Minibinder design against the Albitalea terrae DUF4124 domain-containing protein

A glutamate on a helix, between a leucine and a pair of basic residues, marked the site where this 64-residue minibinder met its target, the DUF4124 domain-containing protein of Albitalea terrae. All structures and binding outcomes were computed, and none was measured.

Target sequence: MAALALVGLPQMAAAQVYRCSSSSGTYISDKPCGGVPSGKLGMVGPTDRRQDYNVGSSSITPSVGKAPDHLAYLSPECAQLNDAIRTAPARGLKYDVINDLRNEYRRKCSEDERNAYQQLAQQQRGERDARQSQIAAQQQQANESARNREQCGELLRILTAKRRQEATMTPGEKADLQRFQANYEQRCKG

Starting binder: MAHSHHYSESMRRIARLLIRAARQILGRSGPGGRRRLTLDDLRAFFPNFPPSMLEFLARFLDES

The predicted pose of the binder on its target:
Amino acid sequence: MAALALVGLPQMAAAQVYRCSSSSGTYISDKPCGGVPSGKLGMVGPTDRRQDYNVGSSSITPSVGKAPDHLAYLSPECAQLNDAIRTAPARGLKYDVINDLRNEYRRKCSEDERNAYQQLAQQQRGERDARQSQIAAQQQQANESARNREQCGELLRILTAKRRQEATMTPGEKADLQRFQANYEQRCKG
Amino acid sequence: MAHSHHYSESMRRIARLLIRAARQILGRSGPGGRRRLTLDDLRAFFPNFPPSMLEFLARFLDES
């Protein structure tokens, strides 16, 4: 996913176009798409190739507004009722019946919904905390690596300075230099 | 099973509303009354309901 910017297109014409979807596929329009504006006005270089992130194809299906996230935490009875009410218009139920169903659902399932939302919030908080902990661990590792690089850079500088003086060293000093170099190589080359 | 028998009054009202809606959409009127819905009709109309819920709803098919 790196570098999506195909920077080779800086001279794109400034034509303002939108990529729209229909039942027959994707098409280009110079007006914002009807109910789902994919565009913007202003100056967005290319018409943006929708082919890449148009999963599946140019035939963009309508979003299937999915079940609420808390549905997984409702009791089975209330989850089934919630789903039945949510899909009732597609089955042709009249709004007065749907409203009556919603009222009875509220009476039956309001406590279950509160509990389900609490569980969802707890799950989301746990996921956020896990992400923050992972980021902190990555920062700690990066800080340790940077400290090691800085320390190894210092050791290398010292080693280089000592080698420049090697011609004037006593045999004991040369032995110390060899031990210092071996320690450097053990710590910084491995 | 026995615990499936103890639905609340709110669930009973919901069941009656669902059966009435299913009759309006799936049933037909004719001489001598409308066609009776079956458990299979309920299963087709509410495909996501488990068998225990469909059997509970079916108890309301005979109510006038």

That glutamate, the target's Glu104, initially met binder Ser10, Arg13 and Ile14. The binder's first helix also covered target Leu81, Leu93 and Leu101, while a binder loop lay against Gln80. Each round made substitutions in the parent sequence, the best binder up to that point, and was compared with it.

Round 1. M11D was predicted to improve binding. Met11, in the binder's first helix, had rested against target Leu81 and Lys108. Asp11 formed a salt bridge with the lysine instead, suggesting that a complementary charge suited this spot better than a hydrophobic chain. The variant became the parent sequence.

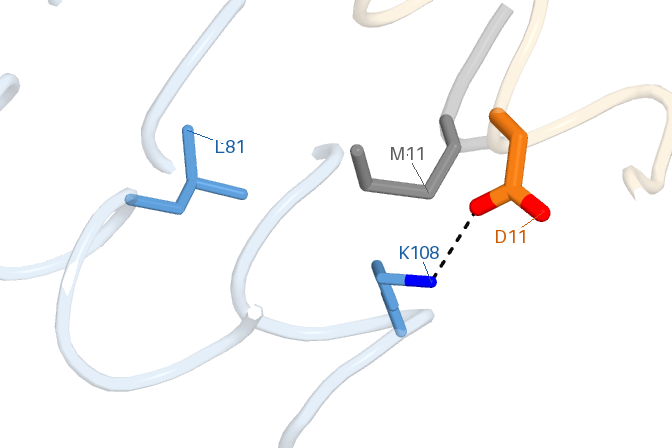
M11D beside target Leu81 and Lys108, with the old side chain gray, the new one orange and target residues blue. Here and below, any dashes link polar atoms that lie close in one sampled model; some don't hold up in repeat predictions, and the text doesn't count them.

Round 2. N48R/F49Y in the binder loop was expected to lower affinity. Arg48 kept the asparagine's backbone hydrogen bond to target Gln80. Tyr49 still touched Gln80 but lost the phenylalanine's contact with Ala84, and binder Arg20 lost its salt bridge to target Asp96. The added hydroxyl may have fitted poorly, though it was not tested alone.

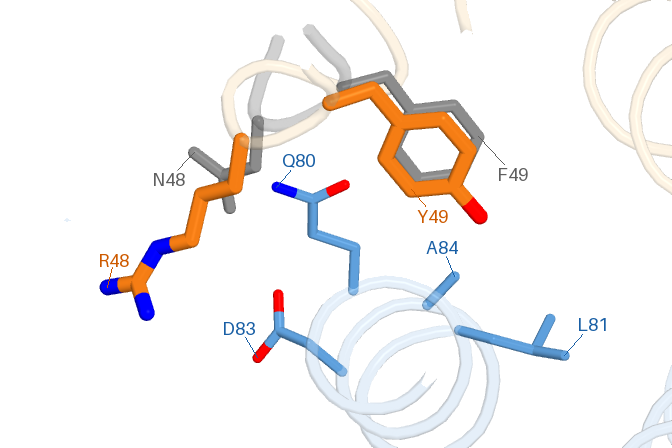
N48R/F49Y with target Gln80, Leu81, Asp83 and Ala84.

Round 3. There was reason to expect that S10K/L18V/F45E made binding far weaker. Binder Ser10 had hydrogen-bonded to target Glu104, Leu18 had covered Leu101, and Phe45, in the second helix, had made a backbone hydrogen bond to Arg91. The variant had no reliable docked structure, so the loss could not be traced to any one substitution.

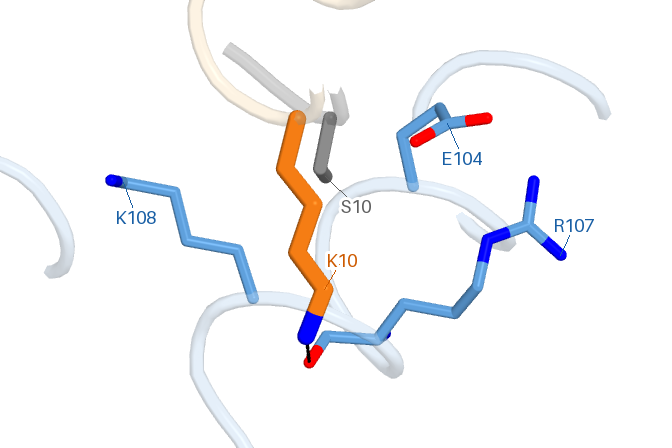
S10K near target Glu104, Arg107 and Lys108.

Round 4. F45Y weakened predicted binding. It added only a hydroxyl to the residue whose backbone bonded to target Arg91, yet the complex could no longer be modelled with confidence. The contacts offered no explanation.

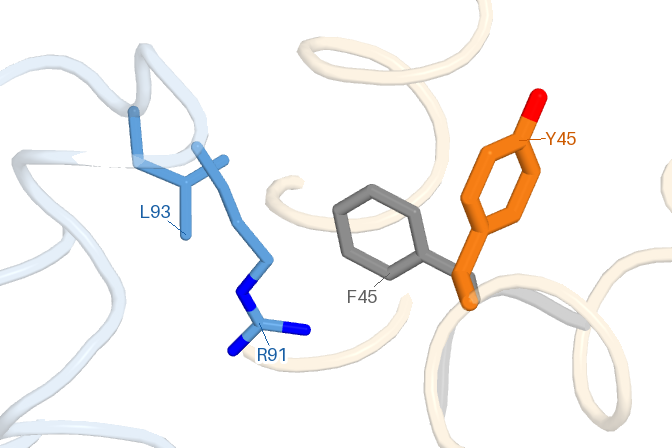
F45Y near target Arg91 and Leu93, with the variant laid onto the earlier design's pose.

Round 5. L17N/L18M/F49N was expected to lower affinity sharply. The binder's two leucines had covered target Leu101, Leu17 also touching Asp100, while Phe49 had lain on Gln80 and Ala84. No dependable pose emerged. Placing polar asparagines at two hydrophobic contacts was a plausible cause.

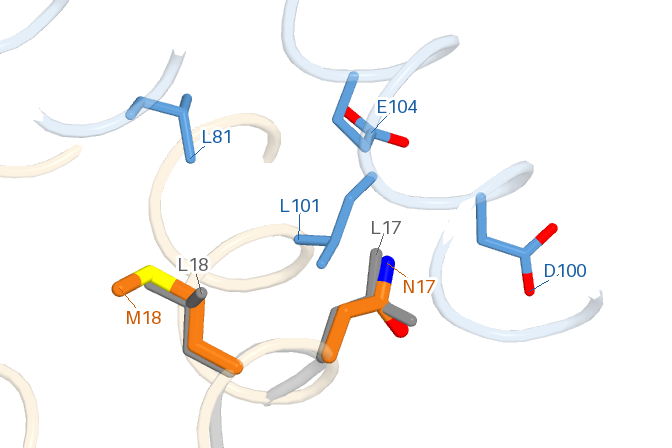
L17N/L18M near target Leu81, Asp100, Leu101 and Glu104, with the variant laid onto the earlier design's pose.

Round 6. There was reason to expect that N48R made binding neither stronger nor weaker. Arg48 traded the backbone hydrogen bond to target Gln80 for a salt bridge with Asp83, apparently an even exchange, and the parent sequence stayed. This cast suspicion on Tyr49, alone or in combination, for the result of round 2.

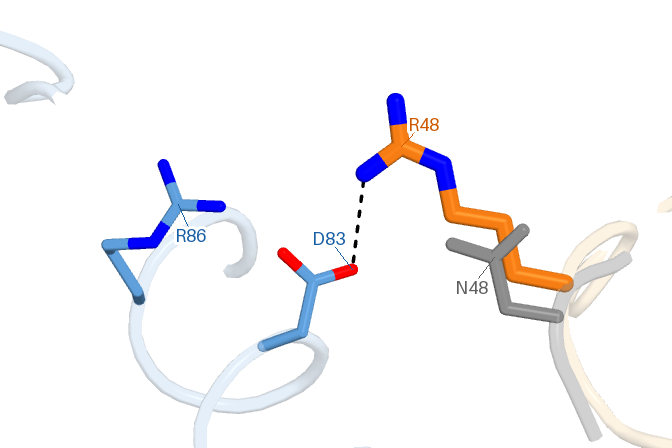
N48R with target Asp83 and Arg86.

Round 7. F49L was predicted to weaken binding. The binder's aromatic ring had spanned target Gln80 and Ala84, and with the smaller leucine the placement of the binder became uncertain. This parent sequence seemed to rely on the ring's broad surface.

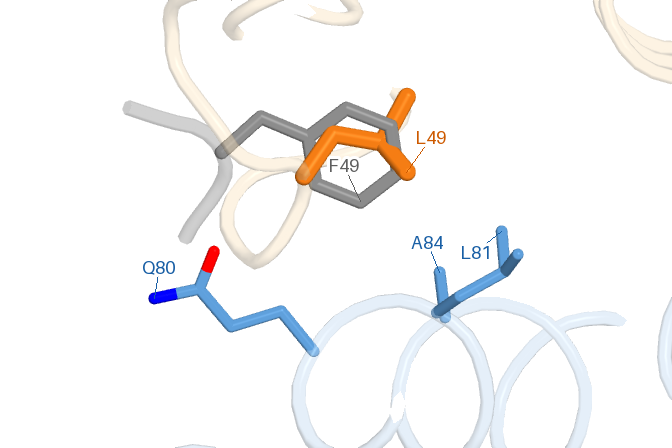
F49L near target Gln80, Leu81 and Ala84.

Round 8. I14T/L18F in the binder's first helix was expected to raise affinity. Ile14 had only packed against target Leu81, Glu104 and Lys108; Thr14 kept the leucine contact and hydrogen-bonded to both charged residues. Phe18 reached beyond target Leu101 to Gln80 and Leu81. Binder Gln24 and Met53 also gained contacts, while Asn48 lost its bond to target Gln80. Better polar pairing and fuller packing could each have contributed, and both substitutions were carried forward.

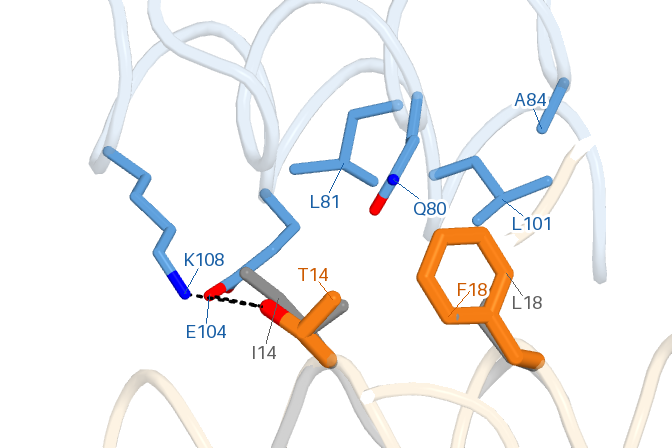
I14T/L18F with target Gln80, Leu81, Ala84, Leu101, Glu104 and Lys108, with the old binder laid onto the new pose.

Round 9. There was reason to expect that F49P made binding weaker. Proline only grazed target Gln80, where phenylalanine had packed. Binder Phe18 also lost target Leu101, and Met53 lost Gln80, so the small, rigid residue may have disturbed packing beyond the loop.

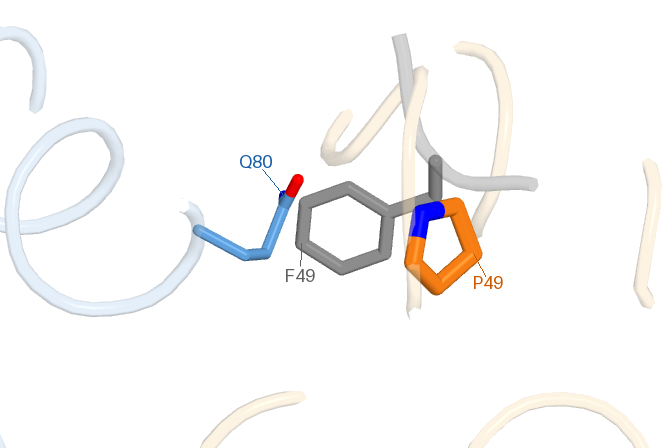
F49P beside target Gln80.

Round 10. R28K/F45Y/N48R improved predicted binding. Binder positions 28 and 48 had lacked any steady contact. Lys28 now touched target Gly92, while Arg48 lay along Leu71, Ala79, Gln80 and Asp83, with a backbone hydrogen bond to Gln80 and a salt bridge to Asp83, despite the nearby positive Arg86. Tyr45 kept the backbone bond to target Arg91 but lost the packing there. In an earlier parent sequence, F45Y alone had been unfavorable and N48R neutral, so the gain could have come from Lys28, the combination or the changed background. All three were carried forward.

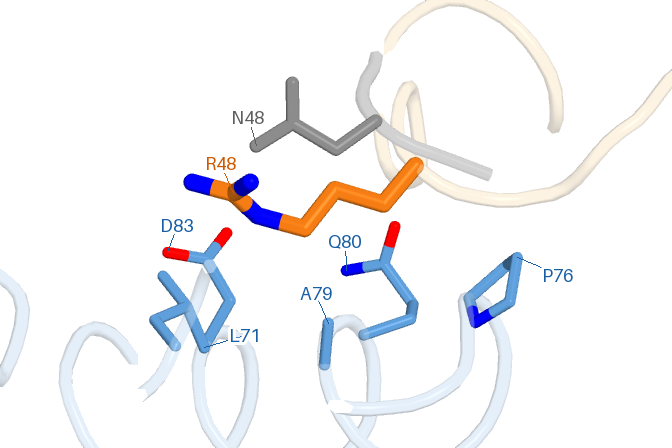
N48R with target Leu71, Pro76, Ala79, Gln80 and Asp83, with the old binder laid onto the new pose.

Round 11. F49L was expected to leave affinity about intact, and the parent sequence stayed. Leu49 held on to target Gln80 but lost the ring's contact with Glu77. The contrast with round 7 suggested that contacts gained since, perhaps those of Arg48, had made the ring less necessary.

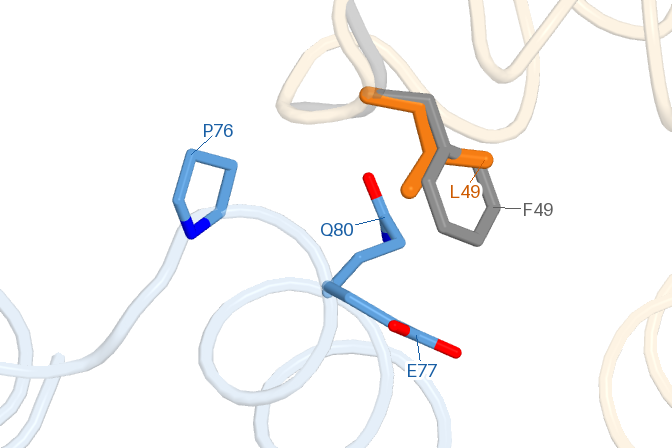
F49L with target Pro76, Glu77 and Gln80.

Round 12. There was reason to expect that R48H/F49L/P50L made binding weaker. His48 only packed against target Asp83, losing the arginine's salt bridge and wider reach, and Leu49 scarcely met Gln80. Leu50 gained packing on target Pro76, Glu77 and Gln80, where proline had only brushed Pro76. Since F49L alone had been tolerated, losing the arginine was a likely, though unproven, cause.

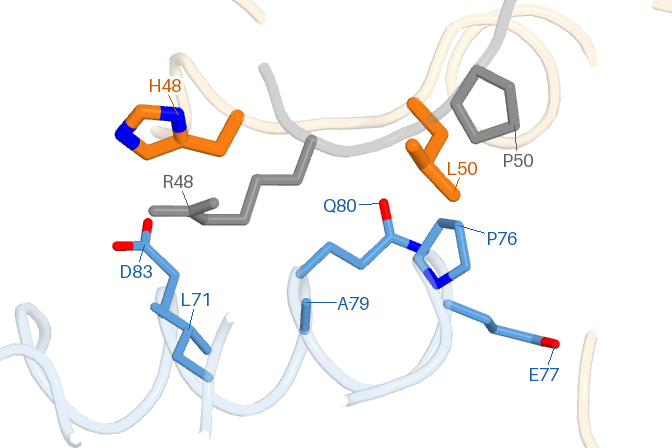
R48H/P50L with target Leu71, Pro76, Glu77, Ala79, Gln80 and Asp83.

Round 13. R20H/Y45Q/F49K was predicted to weaken binding greatly. Binder Arg20 had formed salt bridges with target Asp96 and Asp100 and covered Val97, a role that a shorter, mostly neutral histidine was unlikely to fill. The aromatic residues facing target Arg91 and Gln80 went too, and without a trustworthy pose these effects could not be separated.

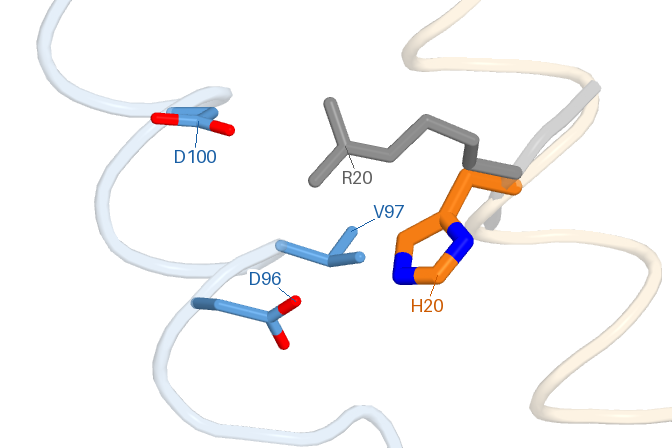
R20H near target Asp96, Val97 and Asp100, with the variant laid onto the earlier design's pose.

Round 14. T14E/P47S was expected to lower affinity substantially. Binder Thr14 had hydrogen-bonded to target Glu104 and Lys108, whereas Pro47, in the loop, had hardly touched Gln80. The variant did not dock convincingly. Glu14 may have been repelled by Glu104, although losing the proline could also have loosened the loop.

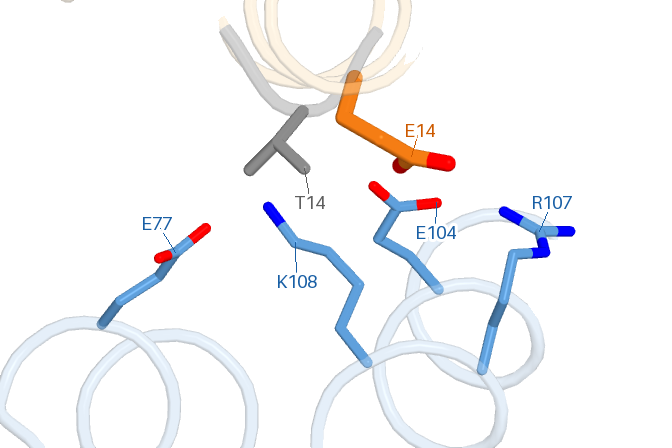
T14E near target Glu77, Glu104, Arg107 and Lys108, with the variant laid onto the earlier design's pose.

Round 15. There was reason to expect that S10G/F49L left binding much the same, and it was not adopted. Binder Ser10 by now only skimmed target Glu104 and Lys108, as did glycine, so little was at stake there. Leu49 again kept target Gln80 and lost Glu77.

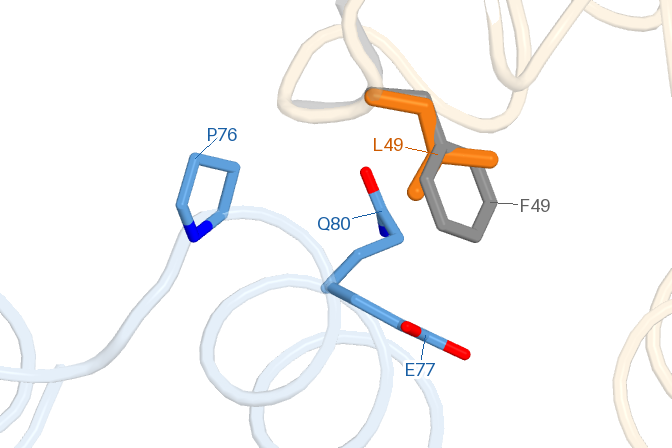
F49L beside target Pro76, Glu77 and Gln80.

The best design was that of round 10, carrying M11D/I14T/L18F/R28K/F45Y/N48R. Its interface was modelled confidently, and its predicted binding was far better than that of the starting binder.

Final binder: MAHSHHYSESDRRTARLFIRAARQILGKSGPGGRRRLTLDDLRAYFPRFPPSMLEFLARFLDES

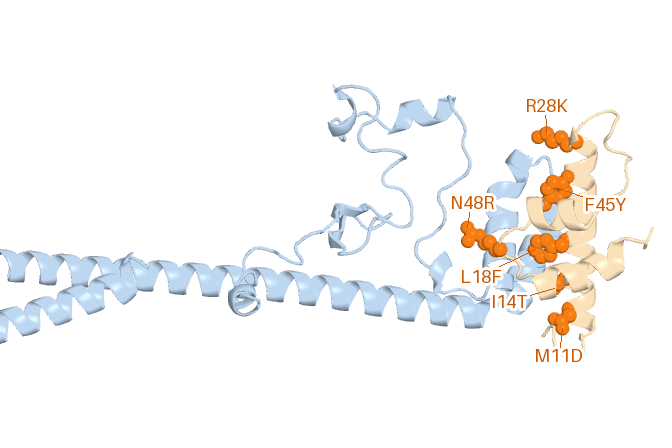
The final complex, with the target pale blue, the binder pale orange and side chains that differ from the start as orange spheres.

Overall, the predictions favored a hydrophobic center bordered by matched polar groups. In the center, binder Leu17 and Phe18 covered target Leu101, Leu81 and Ala84, while Ala21 and Ile25 covered Leu93. At the border, the favored designs had an acid at binder position 11 for target Lys108, a small hydroxyl side chain at 14 between Glu104 and Lys108, and arginines at 13, 20 and 48 for Glu104, the Asp96/Asp100 pair and Asp83, respectively. Several of these preferences rested on grouped substitutions or on contacts alone.

Binder position 49 favored phenylalanine against target Gln80, with leucine tolerated only in the later background, and tyrosine at 45 was likewise context-dependent. The predictions argued against proline at 49 and, less directly, against polar residues at 17 or 49, an acid at 14, and histidine in place of Arg20 or Arg48.